# A nanobody against a GIY-YIG domain protein

The starting design is a 123-residue nanobody modelled against a GIY-YIG domain-containing protein from the Bacteroidota/Chlorobiota group.

Target sequence: MKYYVYIIYSPGIDSYYKGQTSCLEDRLNRHNRGYEKATQHGAPWELVWSTTKPTRGEALQLEKKLKNLSREKTIEFIKKYS

Starting nanobody: QVQLQESGGGLVQAGGSLRLSCTTSGRTSEIRIMSWFRQAPGEEREFVGAIRLSDNDTYYADSVKGRFTISRDNAKNTFYLQMNSLKTEDTAVYYCAAYERISSRSLGLELYWGQGTQVTVSS

Co-folded model of the target and the binder:
């Protein structure tokens, strides 16, 4: 089983959201259909970065690190690791 | 790079309709989202709506929902903003914007703006 860590961007609110999921395509659809409370006001969302980790613990650790990044550091991260 | 040109702005009475066009040219295959924004004097640029090109799904700010419609014509490389039931509060410069992948191998996005077109709604 793969564990995805991802970053999505909202043009409408000019914001980034970081998440973790086992099914990236399904989760992206949920963000864009308004089924995720944290992101429902920012649709549309576009994927701007993702990776996989072999364990849930590693994915959650990376997600936590990404959520601690400022906007500027998030943009730098996406450029560097794209 | 994508290049954007808006057209169709003008003066219209409240309650009227206007259709804006955004013609895209240059390298357009990496565009993921096309958006409309507006900016009234003394205010920050405000999101109006967007179309996601992967599925043509559309999204609107609450202030325009039900009155404005975004569509596209792929043969003409043109995106439209149909504005109905216009109010004086809709007076602004309207911009189209494209969010484009940096390259075919990158998920990152770059933002490109048009020049803007003035819409004035008189009472």
């Amino acid at each position: 089983m793969k564990y995805y860590v991802y970053i999505i961007y909202s043009p409408g609110i000019d914001s980034y959201y970081k998440g973790q999921t086992s099914c990236l395509e399904d989760r992206l659809n949920r963000h864009n259909r308004g089924y995720e409370k944290a992101t429902q006001h920012g649709a549309p969302w576009e994927l701007v970065w993702s990776t996989t980790k072999p364990t849930r613990g590693e994915a959650l650790q990376l997600e936590k690190k990404l959520k601690n990044l400022s906007r500027e550091k998030t943009i730098e991260f996406i450029k560097k690791y794209s | 790079q994508v290049q954007l040109q808006e057209s169709g702005g003008g003066l219209v009475q409240a309650g009227g309709s206007l259709r804006l066009s955004c013609t895209t040219s240059g390298r357009t295959s990496e565009i993921r989202i096309m958006s409309w924004f507006r900016q009234a004097p003394g205010e920050e640029r405000e999101f109006v709506g967007a179309i996601r090109l992967s599925d043509n799904d559309t999204y609107y700010a609450d202030s325009v929902k039900g009155r404005f419609t975004i569509s596209r014509d792929n043969a003409k490389n043109t995106f439209y903003l149909q504005m109905n039931s216009l109010k004086t509060e809709d007076t602004a410069v309207y911009y189209c914007a494209a969010y484009e992948r940096i390259s075919s191998r990158s998920l990152g996005l770059e933002l490109y703006w048009g020049q803007g077109t003035q819409v004035t709604v008189s009472s």

Numbering runs sequentially along each chain, without an antibody scheme. All structures, and all verdicts on binding, are computed rather than measured.

In CDR1, Arg32 forms a salt bridge with target Glu46, and Ile33 rests on target Pro11 and Pro44. CDR2 covers target Asn32, Ala43 and Pro44, while framework Phe47 meets target Gly12. CDR3 lies against target Tyr9, Pro11 and the strand from Glu46 to Trp49. Each round mutates the best design so far, called the template.

## CDR2 and the target's loops

Round 1 makes N56G+D57N at CDR2 positions with no steady target contact. True or false: predicted binding differs very little from that of the starting design?

False; it improves greatly, and this variant becomes the template. Neither new residue holds the target, but binder Tyr59 gains a hydrogen bond to the backbone of target Asn32. Glycine's flexibility or the removal of a negative charge may help the loop settle; their effects cannot be separated here.

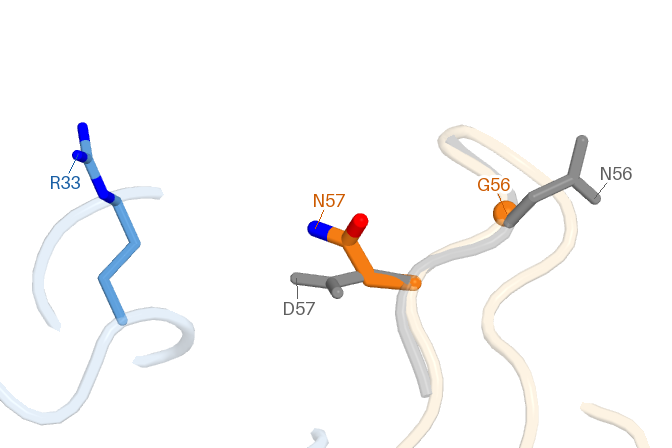
N56G+D57N near target Arg33, with old side chains in gray, new ones in orange and target residues in blue. Each close-up shows one of several predicted models, with close polar atoms joined by dashes; the description keeps to bonds found in a majority of the models.

Binder Ile33 touches target Pro11 and Pro44, while binder Tyr59 lies on target Ala43 and Pro44 and makes that hydrogen bond. Can we order I33R+Y59V without worrying about losing binding?

No, predicted binding drops sharply, and the template stays. No reliable pose emerges. A charge beside the prolines and the loss of an aromatic ring are both plausible causes.

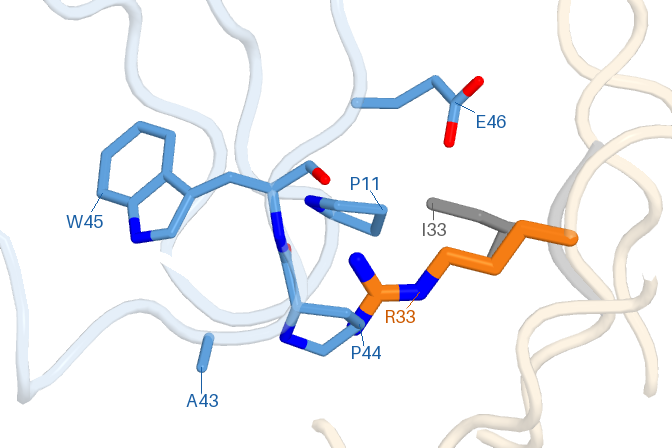
I33R laid onto the earlier pose, with target Pro11, Pro44 and Glu46.

## The helix and the Glu46 region

In CDR3, Gly108 only grazes target Val48 and Ile78. Does G108L give the target a stronger partner than the template?

Yes, a stronger partner is predicted, and G108L is carried forward. Leu108 nestles against target Ile78 and Lys79, although binder Leu107 loses contact with target Trp49. The added side chain probably buries nonpolar helix surface that glycine leaves uncovered.

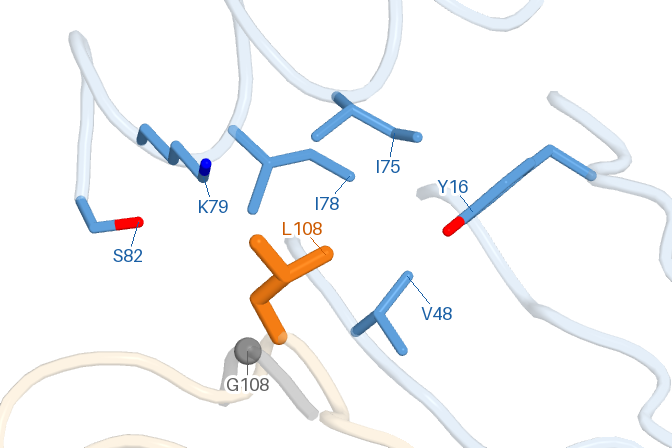
G108L with target Val48, Ile75, Ile78 and Lys79.

Binder Arg32 lies against target Glu46 and pairs with its charge. Is it correct to say that R32Y outperforms the template?

Incorrect; it is predicted to underperform badly and is set aside. The model finds no convincing pose. Tyrosine cannot replace the salt bridge, which may explain the loss.

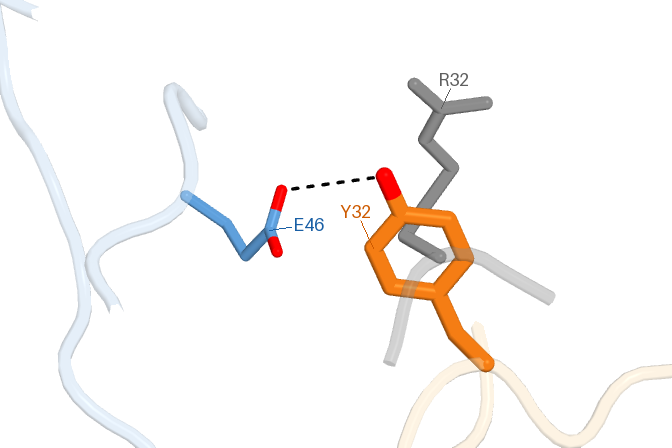
R32Y beside target Glu46.

In the current template, binder Ile33 contacts target Pro11. True or false: I33Y changes binding very little?

False; computed binding deteriorates greatly, so isoleucine stays. The variant's placement is uncertain, but a large ring with a polar tip may fit poorly where a compact aliphatic side chain sits.

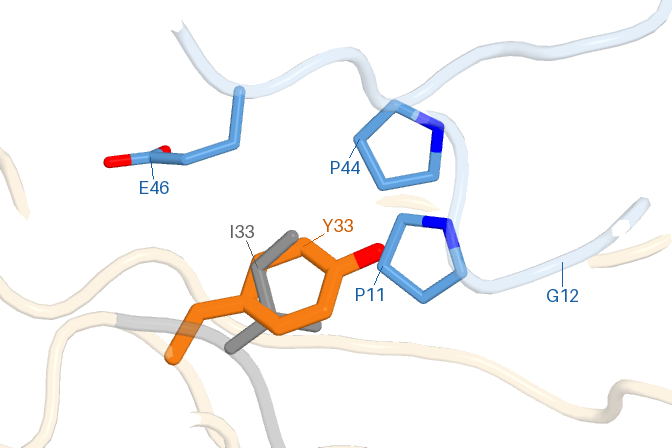
I33Y with target Pro11, Gly12, Pro44 and Glu46.

Binder Tyr59 covers target Ala43 and Pro44. Can we order Y59L without risking binding?

No, binding is expected to fall steeply, and tyrosine is retained. Leu59 keeps both contacts and adds target Gly42. Binder Ile33 and Phe47 reach target Glu46 and Pro11 respectively, and binder Asn57 hydrogen-bonds to the backbone of target Asn32. These gains do not explain the loss; perhaps a flat ring suits the proline surface better than a branched chain.

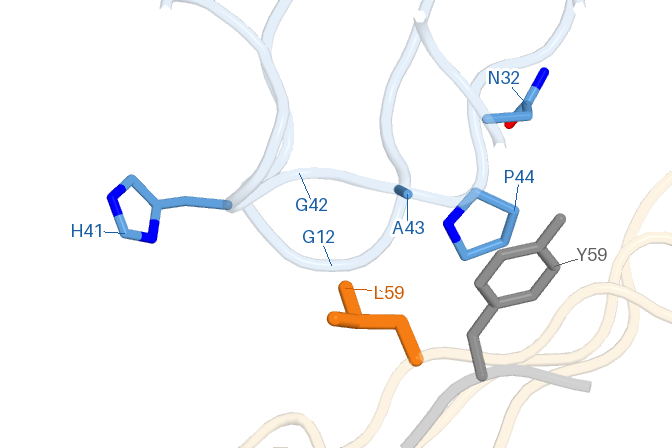
Y59L with target Asn32, Gly42, Ala43 and Pro44.

Binder Arg101 now only brushes target Glu46, and binder Leu107 sits on target Leu47 and Val48. Could you check whether R101L+L107R gives the target a stronger partner?

No, the prediction is a weaker one, and neither mutation is kept. Arg107 preserves the strand contacts, while Leu101 makes no lasting contact. Binder Ile33 gains target Glu46, but binder Arg32 loses its packing and salt bridge there, and binder Arg52 leaves target Asn32. Disturbed charge pairing may be the cost, though either mutation could be responsible.

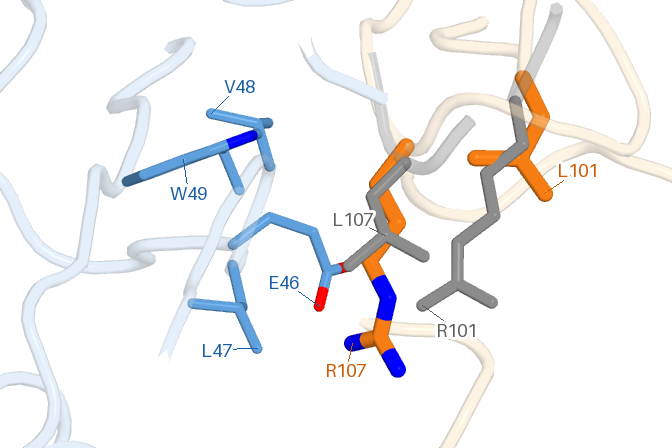
R101L+L107R along target Glu46, Leu47, Val48 and Trp49.

## CDR3 and its neighbours

CDR3 residue Leu111 has no persistent contact with the target. Is it correct that L111S outperforms the template?

Correct; it does so in the model and becomes the new template. Ser111 also makes no steady contact, while binder Ile33 regains target Pro44. The benefit is presumably indirect, perhaps through the shape of the loop.

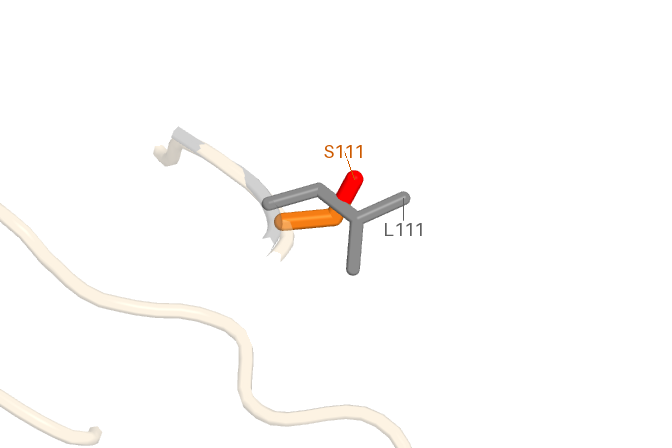
L111S, with no target residue close enough to be drawn.

Binder Arg52 now touches target Asn32 and Pro44 and forms a salt bridge with Glu46. True or false: R52K changes binding very little?

True, predicted binding is about the same, so the template stands. Lys52 keeps the salt bridge and Pro44 contact, trading target Asn32 for a hydrogen bond to the backbone of target Trp45. Binder Ile33 loses target Pro44. Either long, positive side chain seems to serve here.

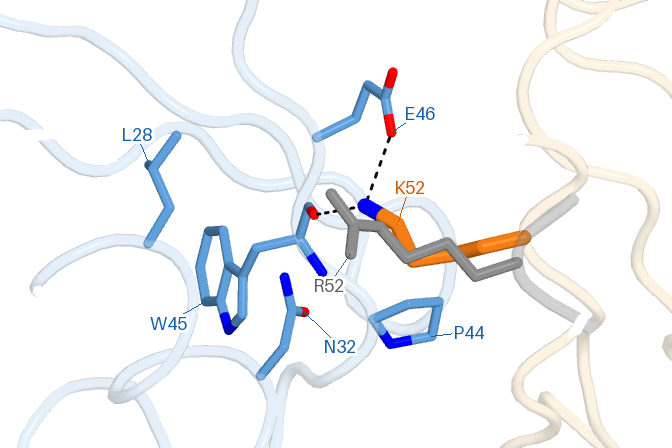
R52K with target Asn32, Pro44, Trp45 and Glu46.

Binder Ser106 skims target Ile78 and Ser82. Can we order S106Q without worrying about binding?

Yes, binding is expected to hold steady, though the template keeps serine. Gln106 leans on target Ser82, binder Leu108 reaches target Tyr16, and binder Tyr59 recovers its hydrogen bond to the backbone of target Asn32. These additions appear to be worth little overall.

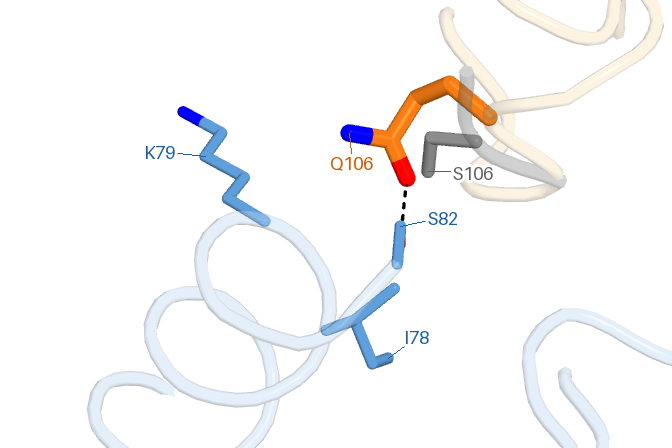
S106Q near target Ile78, Lys79 and Ser82.

Binder Leu108 rests against target Ile78 and Lys79. Does L108I offer the target a stronger partner?

No, an equivalent one is predicted, and leucine stays. Ile108 holds both helix contacts and adds target Ser82. Binder Leu107 regains target Trp49, and the hydrogen bond from binder Tyr59 to target Asn32 appears again. The helix seems to accept either shape of bulky aliphatic side chain.

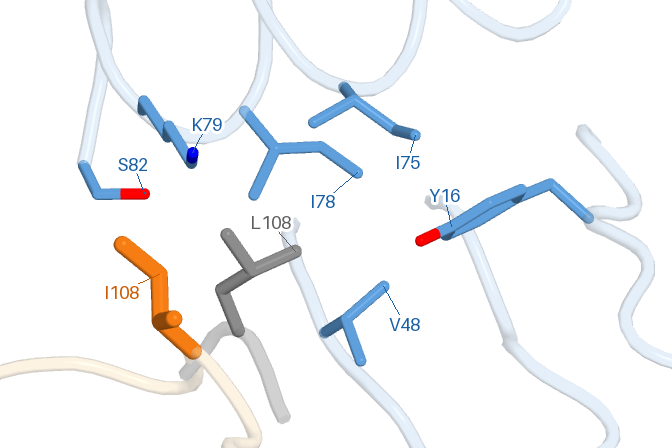
L108I with target Ile78, Lys79 and Ser82.

## The prolines and the adjoining strands

Binder Ile33 spans target Pro11 and Pro44, while binder Tyr99 meets target Tyr9 and Pro11. Is it correct to say that I33A+Y99K outperforms the template?

Incorrect; its predicted performance is far poorer, with no dependable pose, and it is dropped. Shrinking one side chain and charging the other probably strips nonpolar cover from target Pro11, though neither mutation is tested alone.

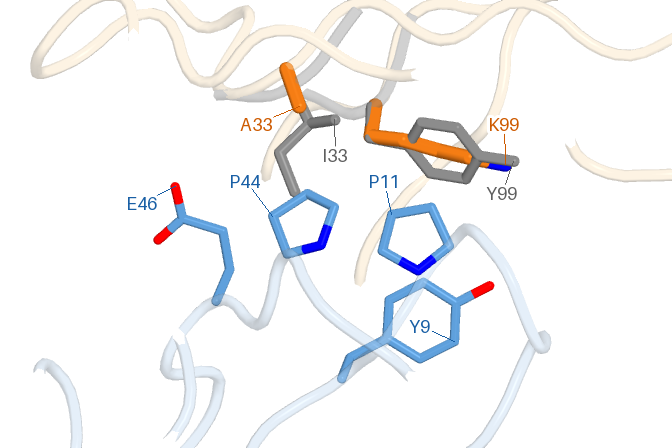
I33A+Y99K laid onto the earlier pose, with target Tyr9, Pro11 and Pro44.

Binder Arg101 now forms a salt bridge with target Glu46 and a hydrogen bond to the backbone of target Leu47. Binder Leu108 covers target Ile78 and Lys79. True or false: R101Y+L108T makes little difference to binding?

False; modelled binding deteriorates severely, and the template is unchanged. The pose shifts, with Tyr101 landing on target Asn32 and Pro44 and Thr108 finding no steady contact. Binder Arg52 also loses its salt bridge to target Glu46. Giving up strand and helix contacts together probably unseats the nanobody.

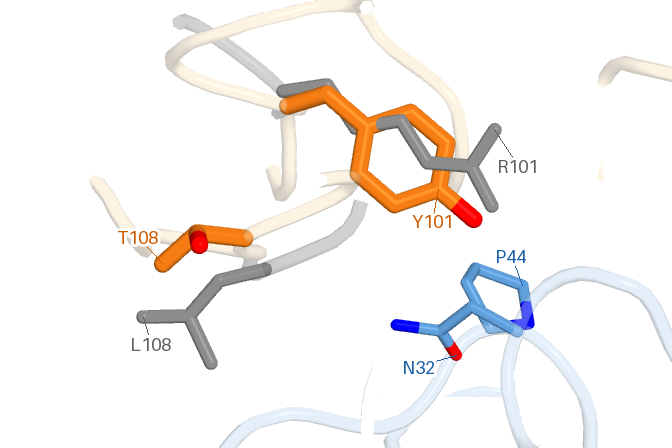
R101Y+L108T with target Asn32 and Pro44, the old binder laid onto the new pose.

Round 14 returns to binder Ile33, on target Pro11 and Pro44, and binder Tyr99, on target Tyr9 and Pro11. Can we order I33M+Y99A without fear of losing binding?

No, a large drop is predicted, so both original residues remain. No trustworthy pose is found. Since no charge is introduced this time, lost shape and packing could account for both paired variants, with each position's share unresolved.

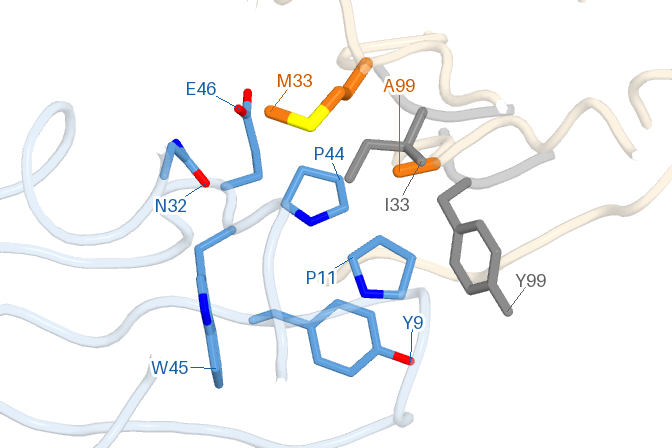
I33M+Y99A with target Tyr9, Pro11, Pro44 and Glu46.

## The middle of CDR3

Binder Arg105 makes only glancing contact with target Ser82. Could you check whether R105Y makes a stronger partner?

No, the computed result is an equivalent one, and the template stands. Tyr105 touches Ser82 just as lightly, suggesting that neither side chain contributes much.

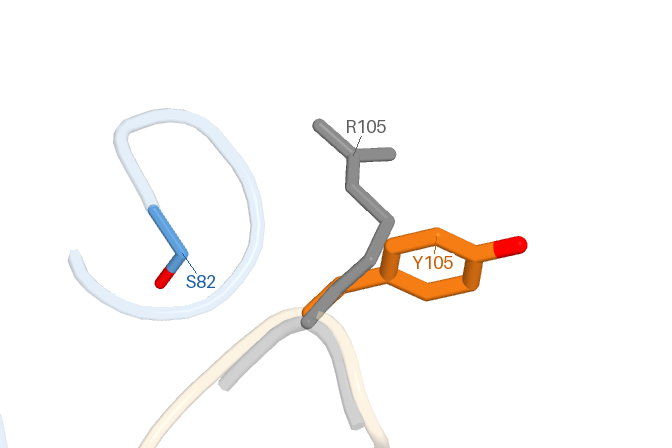
R105Y near target Ser82.

Binder Leu107 lies across target Leu47 and Val48. Is it correct that L107I outperforms the template?

Incorrect; it is predicted to underperform by a wide margin, and leucine is kept. Ile107 contacts target Val48 and Trp49 but not Leu47, while binder Tyr59 gains its hydrogen bond to target Asn32. Branching next to the backbone may fit this strand poorly; both leucine and the earlier arginine lack that branch and reach Leu47.

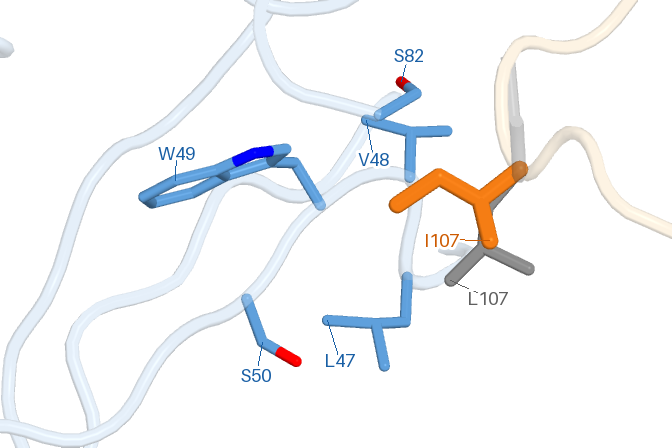
L107I along target Leu47, Val48 and Trp49.

Binder Ser106 still sits lightly against target Ile78 and Ser82. True or false: S106V changes binding very little?

True, according to the prediction, so the template remains. Val106 contacts target Ser82, and binder Leu108 gains target Tyr16. Binder Leu107 loses target Leu47 at no evident cost, so that contact alone is unlikely to explain the L107I result.

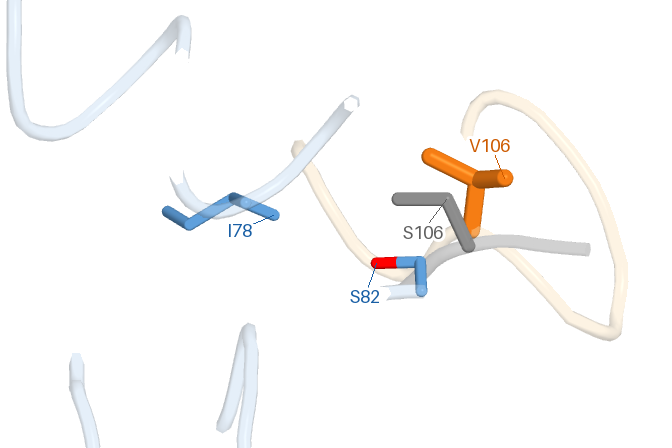
S106V near target Ile78 and Ser82.

## The whole interface

The best design carries N56G+D57N+G108L+L111S. It is predicted to bind far better than the starting design, and its interface is modelled with confidence.

Final nanobody: QVQLQESGGGLVQAGGSLRLSCTTSGRTSEIRIMSWFRQAPGEEREFVGAIRLSDGNTYYADSVKGRFTISRDNAKNTFYLQMNSLKTEDTAVYYCAAYERISSRSLLLESYWGQGTQVTVSS

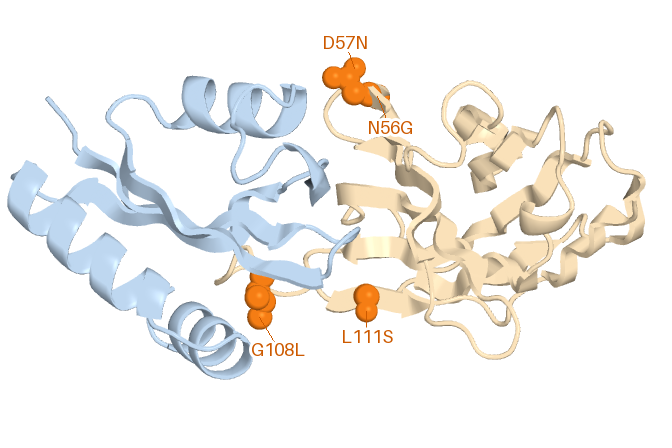
The final complex, with the target in pale blue, the binder in pale orange and side chains that differ from the start as orange spheres.

The predictions favor positive side chains around target Glu46, supplied by binder Arg32, Arg52 and Arg101, with lysine an equal substitute at 52. Over target Pro11 and Pro44, they favor binder Ile33 and the aromatic rings of Tyr59 and Tyr99. The evidence for positions 99 and 101 comes only from paired mutations.

Along the target strand, binder Leu107 and Leu109 provide nonpolar packing, and the helix at target Ile78 and Lys79 prefers leucine or isoleucine at binder position 108. Away from direct contact, the binder's Gly56 and Asn57 pair and its Ser111 are favored, while positions 105 and 106 tolerate the substitutions tried.

The predictions argue against removing the positive charges facing target Glu46, placing tyrosine at binder position 33, or swapping binder Tyr59 for an aliphatic residue. Even a conservative mutation depends on its site: isoleucine preserves predicted binding at binder position 108 but should be avoided at 107.